# Editing a minibinder against a bacterial ferritin-like protein

The target is a bacterial ferritin-like domain-containing protein.

Target sequence: MEMESLKELYVDELKDLWSAETQITKALPKMIKAATSPKLKKAFNTHLKQTERHIKRLERICKELDESPRGKKCVGMEGLLKEGSELIKEKPEAEVLDAGLIAAAQHVEHYEMAGYGCVRTWARQLGEDGHADLLQETLDEEELTDKLLTDLAVSEINIEAENPEEDEDEKPASRSRAKKASKKSAKSSRSAADSEDQESDEAVGAGSSSSY

Starting binder: SLDELIRLLRRYYGGDDDDDDDEIEDEDDAIFFLAYLLQTRESHRAIAGRVLGADLPEDDPEDIDEFFDAAMAALAALSVDELVALLEALAAQ

This is the structural model for those sequences.
Amino acid sequence: MEMESLKELYVDELKDLWSAETQITKALPKMIKAATSPKLKKAFNTHLKQTERHIKRLERICKELDESPRGKKCVGMEGLLKEGSELIKEKPEAEVLDAGLIAAAQHVEHYEMAGYGCVRTWARQLGEDGHADLLQETLDEEELTDKLLTDLAVSEINIEAENPEEDEDEKPASRSRAKKASKKSAKSSRSAADSEDQESDEAVGAGSSSSY
Amino acid sequence: SLDELIRLLRRYYGGDDDDDDDEIEDEDDAIFFLAYLLQTRESHRAIAGRVLGADLPEDDPEDIDEFFDAAMAALAALSVDELVALLEALAAQ
Repeated sequence: MEMESLKELYVDELKDLWSAETQITKALPKMIKAATSPKLKKAFNTHLKQTERHIKRLERICKELDESPRGKKCVGMEGLLKEGSELIKEKPEAEVLDAGLIAAAQHVEHYEMAGYGCVRTWARQLGEDGHADLLQETLDEEELTDKLLTDLAVSEINIEAENPEEDEDEKPASRSRAKKASKKSAKSSRSAADSEDQESDEAVGAGSSSSY
Repeated sequence: SLDELIRLLRRYYGGDDDDDDDEIEDEDDAIFFLAYLLQTRESHRAIAGRVLGADLPEDDPEDIDEFFDAAMAALAALSVDELVALLEALAAQ
């Protein structure tokens, strides 16, 4: 392969991204099947549909350049997706697997954000402003997905994964919902009692913390 | 046969050197992954529309769940031999 110009590098990386996105469309159904959280399954389903649009944008750009989007295999994405597949094969607890699936997906997103950032910038340098706008649209969608996955991890999934109990039937959630209709004629003591003393005494091991 | 259907789908989804039996083990799994195969590409949906004898929903972000549910239902009505024939028709393109 002769890469003697920015244009040739740009086309080569478009083909790399097409391969990466195609690999992601095959990986997402596996991740959806492996995930337990309905919110996570929904996030992956939404992203699968976005990924299909990303592929169509790449195909349109390649067609307008008189280039095939095929002919390259993205080894970086193959490696990232293989790491996700290996996590699934380890069969962690369901909550732990969900947390790991988010981490795997975010590695994929950041790999893509780097790639799309480069090709968007190269398209502008080459005077292909219409193509740069399409690539920017994909980059924005990847960034939004990354933030959504972080929100889901922080608000729910990592919390569940920290203490995955084998007795996690749904009884407590439905019971508390049935009780909420009544009387929050609460004593402030309830909130004070549970927030106050759990962490303080262990943090005092100050001088011994040689860093991790 | 079901074994043939599963092997064909594993080759498509399993990548080059990944032999993951846990993901596609029975007919329900096969239907699940076939539905995503149809969702992913317009050419696959066109072929499936002809084979299944029904119009499938358009590929729209807001309609992705409706398409998947419709595809799952249509695929579940087929025999294993019909599912193999569908997958072979998709591969012949």

All structures and effects on binding are model predictions, with no experimental measurement behind them.

## F32L + E62A

F32L + E62A is predicted to bind more weakly than the starting design, which remains the parent. In binder helix 2, F32 rests against target K33, whereas L32 touches P29, K30 and K33 in a different pose. Loop position 62 has no consistent contact in either form. Losing the ring may explain the change, but neither edit is isolated.

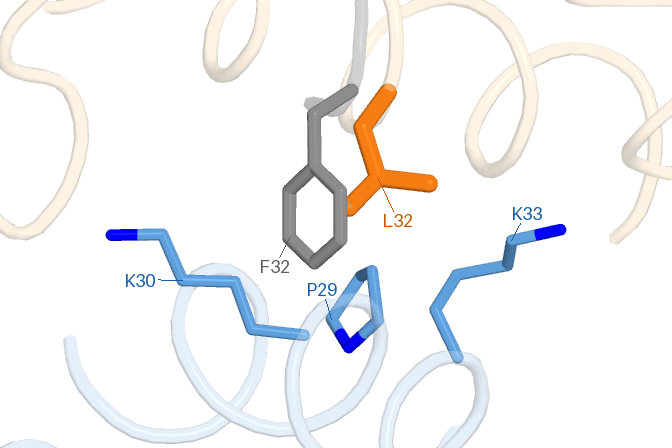
F32L near target P29, K30 and K33, with the old binder laid onto the new pose (old side chain gray, new orange, target residues blue). Throughout, dashed lines are the polar contacts of just the one model drawn; the text follows the consensus of the predictions, so the two can differ.

## Y13F + F33L

Y13F + F33L is predicted to impair binding severely. In the parent, Y13 of helix 1 lies against target K26 and P29 and makes a backbone hydrogen bond to K30, while F33 of helix 2 covers P29, K30 and K33. The mutant has no reliable pose, suggesting that the hydroxyl, the F33 ring or both help to seat the binder.

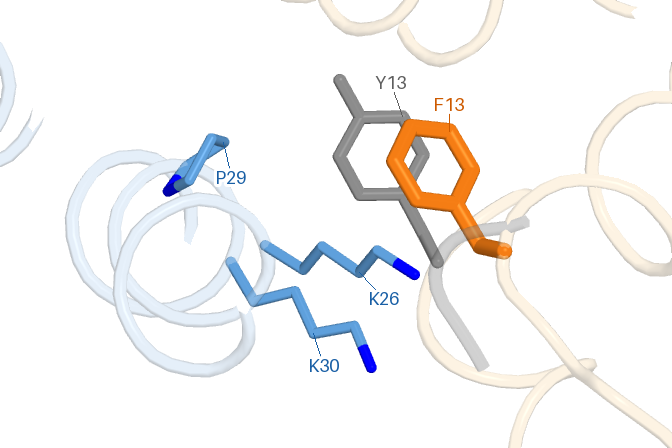
Y13F, laid onto the parent's pose, near target K26, P29 and K30.

## E23F + Y36H + T40Q

E23F + Y36H + T40Q outperforms the parent in silico and replaces it. Loop residue F23 keeps the contact with target K30. In helix 2, Y36 touched target P29, I32, N45 and L48; the smaller H36 retains only P29. Q40 reaches L48 and E52, where threonine only grazed E52.

As the pose shifts, binder F32 meets target I32, binder Q39 hydrogen-bonds to N45, and binder R41 forms a salt bridge with E52. These gains may outweigh the lost tyrosine contacts, though no single edit can be credited.

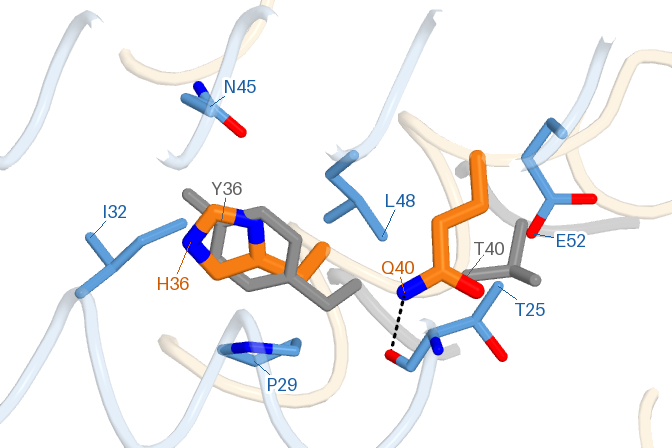
Y36H and T40Q near target P29, I32, N45, L48 and E52.

## P61A + D65A

P61A + D65A is far inferior by the score. The parent's loop residue P61 makes a backbone hydrogen bond to target K49, and D65 in helix 4 pairs with target K42. Both interactions disappear, and the alanines lie near target P38 in another pose. Removing a charge pair and a rigid proline may loosen this edge.

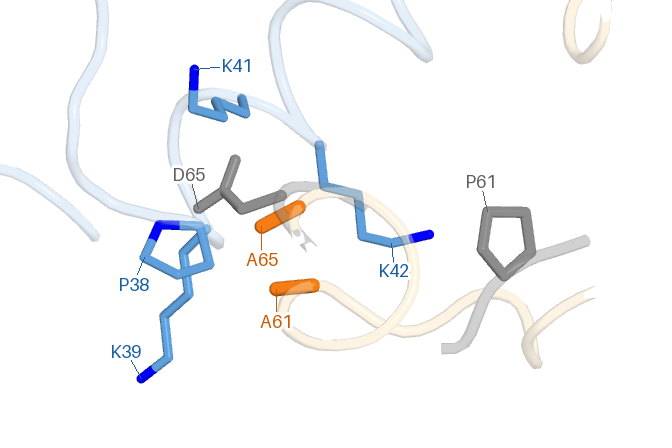
P61A and D65A near target P38, K39 and K42, with the old binder laid onto the new pose.

## F32R

F32R alone is predicted to bind much more weakly, and the model cannot place the mutant with confidence. The parent's ring sits on target I32 and K33. Arginine probably suits neither, bringing positive charge to a hydrophobic side chain and a lysine.

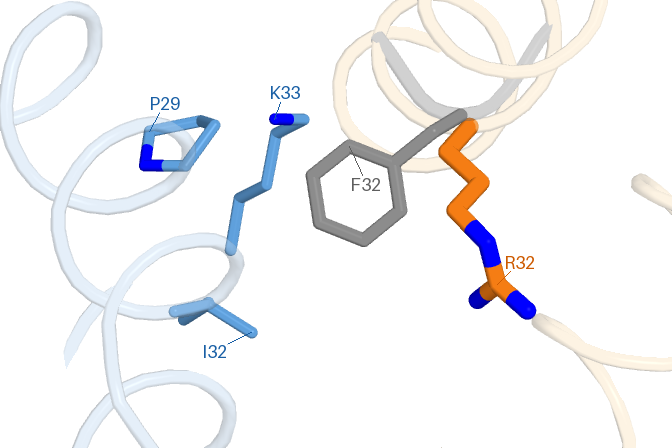
F32R, laid onto the parent's pose, near target P29, I32 and K33.

## Y12W

Y12W leaves predicted binding essentially unchanged, and the parent is retained. Tryptophan at this helix 1 position keeps the backbone hydrogen bond to target K26 but loses the packing against it, which suggests that this packing contributes little here.

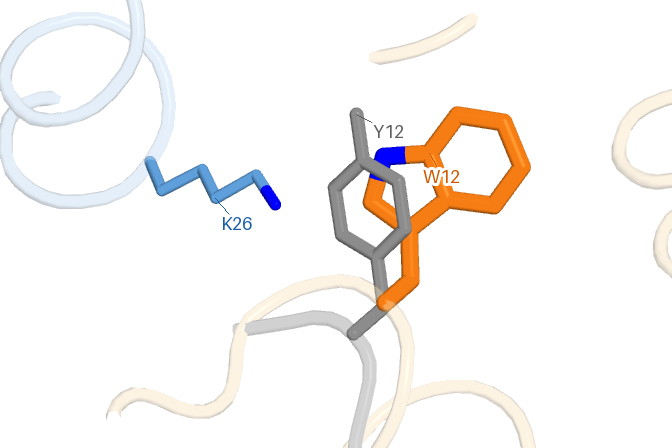
Y12W beside target K26.

## Q39R + A91L

Q39R + A91L is predicted to improve binding and becomes the parent. In helix 2, R39 preserves the hydrogen bond to target N45 and also lies along K49, despite their like charges. Binder D59 gains a salt bridge with K49, perhaps offsetting the repulsion. The shifted pose gives up the contacts of binder Q40 with L48, R41 with E52 and P61 with K49. Position 91, in helix 5, stays off the interface, but its contribution cannot be separated.

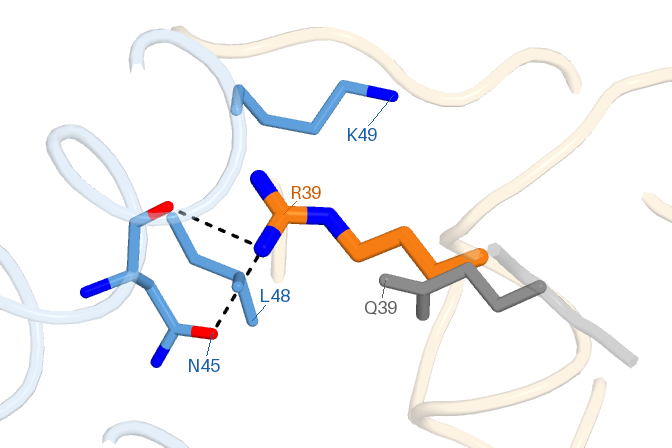
Q39R near target N45, L48 and K49.

## Y12W + D22P + H36Y

Y12W + D22P + H36Y underperforms badly in silico and yields no dependable pose. In the parent, Y12 touches target K26, H36 touches P29, and loop residue D22 has no lasting contact. Since Y12W was neutral earlier, a loop constrained by proline or a tyrosine that no longer fits at 36 is the likelier cause.

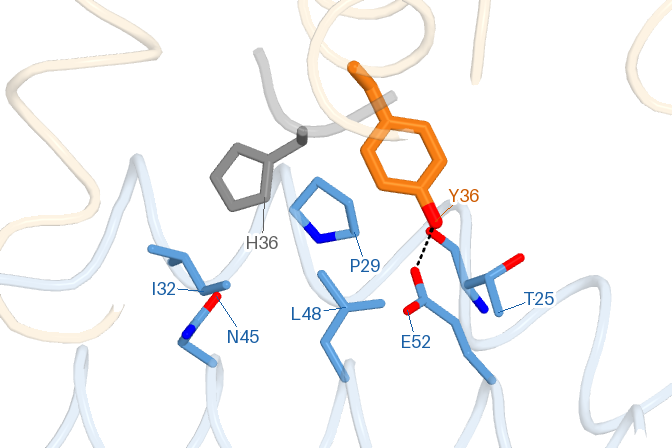
H36Y near target P29, I32, N45 and L48.

## Y12R + H36N + P61A

For Y12R + H36N + P61A, predicted binding is much weaker. R12 replaces packing on target K26 with a like charge beside it. N36 still touches P29, and A61 only brushes K49. Binder D20 gains a salt bridge with target K89, while D59 loses its bridge with K49. Repulsion at K26 is one plausible contributor.

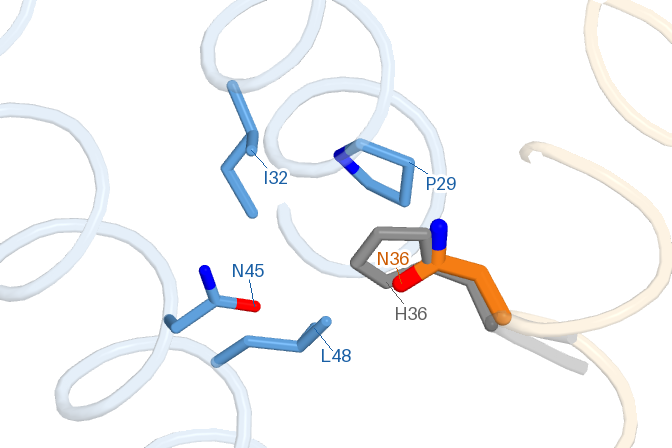
H36N near target P29, I32, N45 and L48.

## R39Y

R39Y is predicted to bind more tightly and is carried forward. Tyrosine lies across target N45, L48 and K49, hydrogen-bonding to the N45 backbone and making a backbone hydrogen bond with K49. Binder H36 now bonds to N45, and Q40 regains L48 and bonds to E52, although D59 releases K49. The neutral ring probably helps by covering more surface while removing a positive charge from beside the lysine.

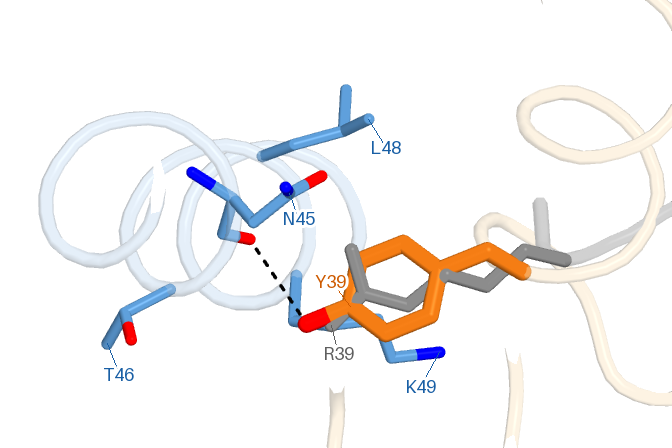
R39Y near target N45, T46, L48 and K49.

## Y12W + P61D

By the score, Y12W + P61D is greatly inferior. W12 loses touch with target K26, while D61 meets K42, which proline did not. The pose shifts, breaking the bonds of binder Y13 to target K30 and binder D16 to K73. The earlier neutrality of Y12W points toward P61D, although the parent has since changed.

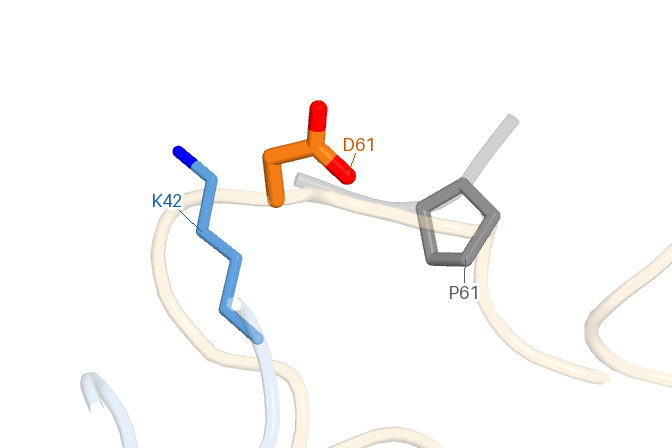
P61D beside target K42, with the old binder laid onto the new pose.

## Y12H + D19N

Y12H + D19N underperforms the parent in silico. H12 trades packing on target K26 for a backbone hydrogen bond, and loop residue N19 makes another with K89, which aspartate hardly reached. However, binder D17 loses its salt bridge with target K82, and D20 leaves K89. A less acidic loop may hold these lysines less well.

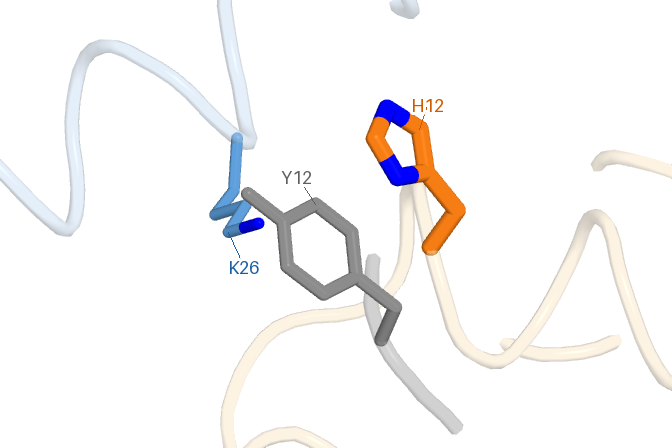
Y12H beside target K26.

## I64K

I64K is predicted to impair binding sharply. In helix 4, lysine keeps isoleucine's contact with target N45 and adds T46, but salt bridges from binder D16 to K73 and D60 to K49 are lost. A positive charge near target K42 and K49 is probably unfavorable, though the new contacts do not show this directly.

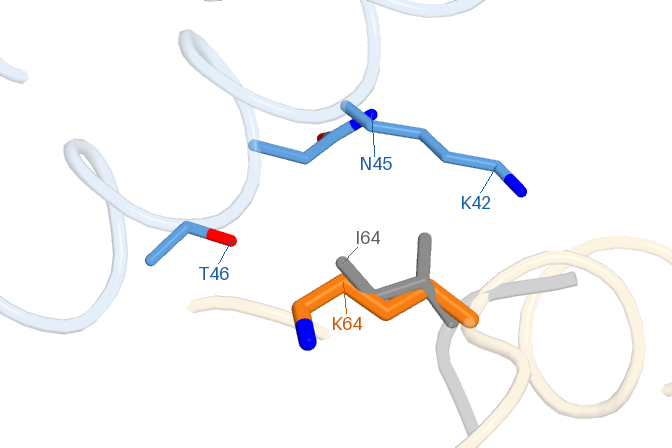
I64K near target K42, N45 and T46.

## Y13E + D29M

Y13E + D29M is predicted to bind far more weakly, with no trustworthy pose. It removes both the ring that covers target K26 and P29 and the helix 2 aspartate that pairs with target K33. Either loss could unseat the binder.

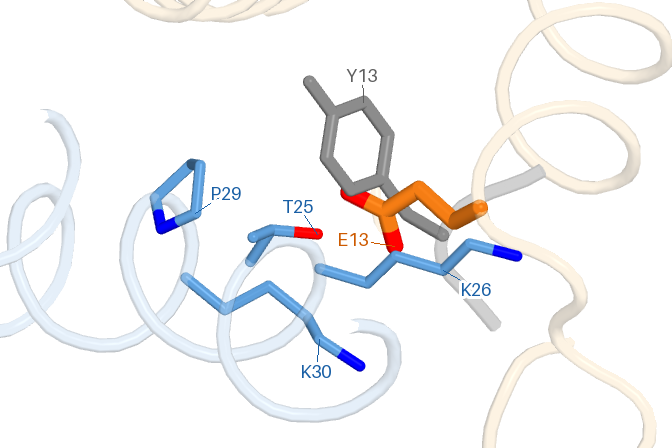
Y13E, laid onto the parent's pose, near target K26, P29 and K30.

## Y13I + D22E

In silico, Y13I + D22E underperforms by a wide margin. I13 retains the backbone hydrogen bond to target K30 and leans on that residue, but leaves K26 and P29. E22 newly reaches K89, while binder D17 loses K82 and Q40 loses its bond to E52. Isoleucine may be unable to span the surface that tyrosine covers.

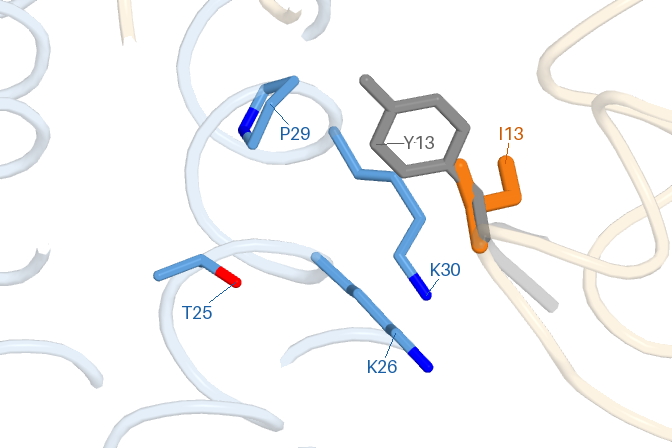
Y13I near target K26, P29 and K30.

## Y12N + D29K

Y12N + D29K is predicted to impair binding heavily. N12 makes a backbone hydrogen bond to target K26 in place of packing. K29 scarcely contacts target K33, where aspartate formed a salt bridge, and binder D16 loses its bridge with K73. The charge reversal is a likely cause, but it is not tested alone.

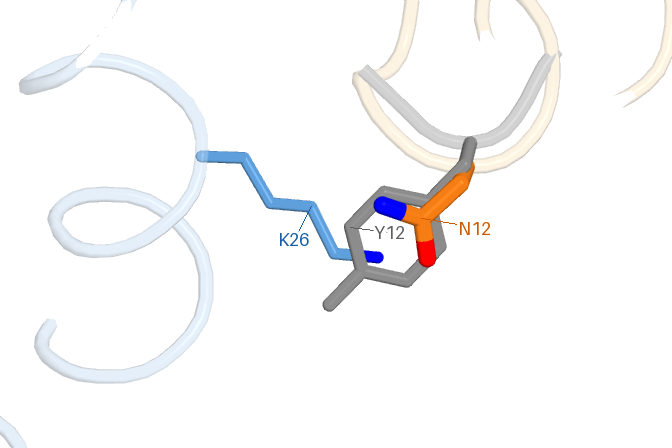
Y12N beside target K26.

## The final design and what the target favors

The best design is the R39Y mutant, which carries E23F + Y36H + Q39Y + T40Q + A91L relative to the start. It is far superior to the starting design by the score, and its interface is predicted with confidence.

Final binder: SLDELIRLLRRYYGGDDDDDDDFIEDEDDAIFFLAHLLYQRESHRAIAGRVLGADLPEDDPEDIDEFFDAAMAALAALSVDELVALLEALLAQ

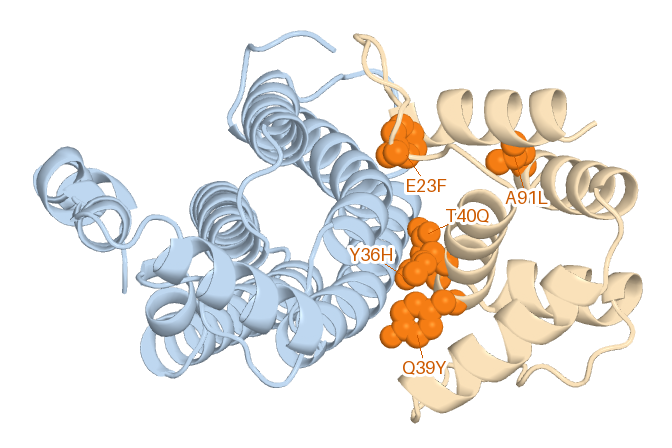
The final complex, with the target pale blue, the binder pale orange and side chains that differ from the start as orange spheres.

The predictions favor aromatic rings over the target's exposed helices: binder Y13, F32 and F33 on the patch formed by K26, P29, K30, I32 and K33, and Y39 across N45, L48 and K49. Positions 32 and 39 have support from single edits. Polar H36 and Q40 add hydrogen bonds to target N45 and E52, binder R41 pairs with E52, and hydrophobic I64 rests on N45.

Around this core, the model favors acids facing the target's lysines: binder D29 with K33, D65 with K42, D60 with K49, D16 with K73 and D17 with K82. It disfavors positive charge at binder positions 32 and 64, and probably at 12 and 29. Every mutant that replaces Y13 or P61 also fares much worse in silico, though always alongside other edits, so both are best retained.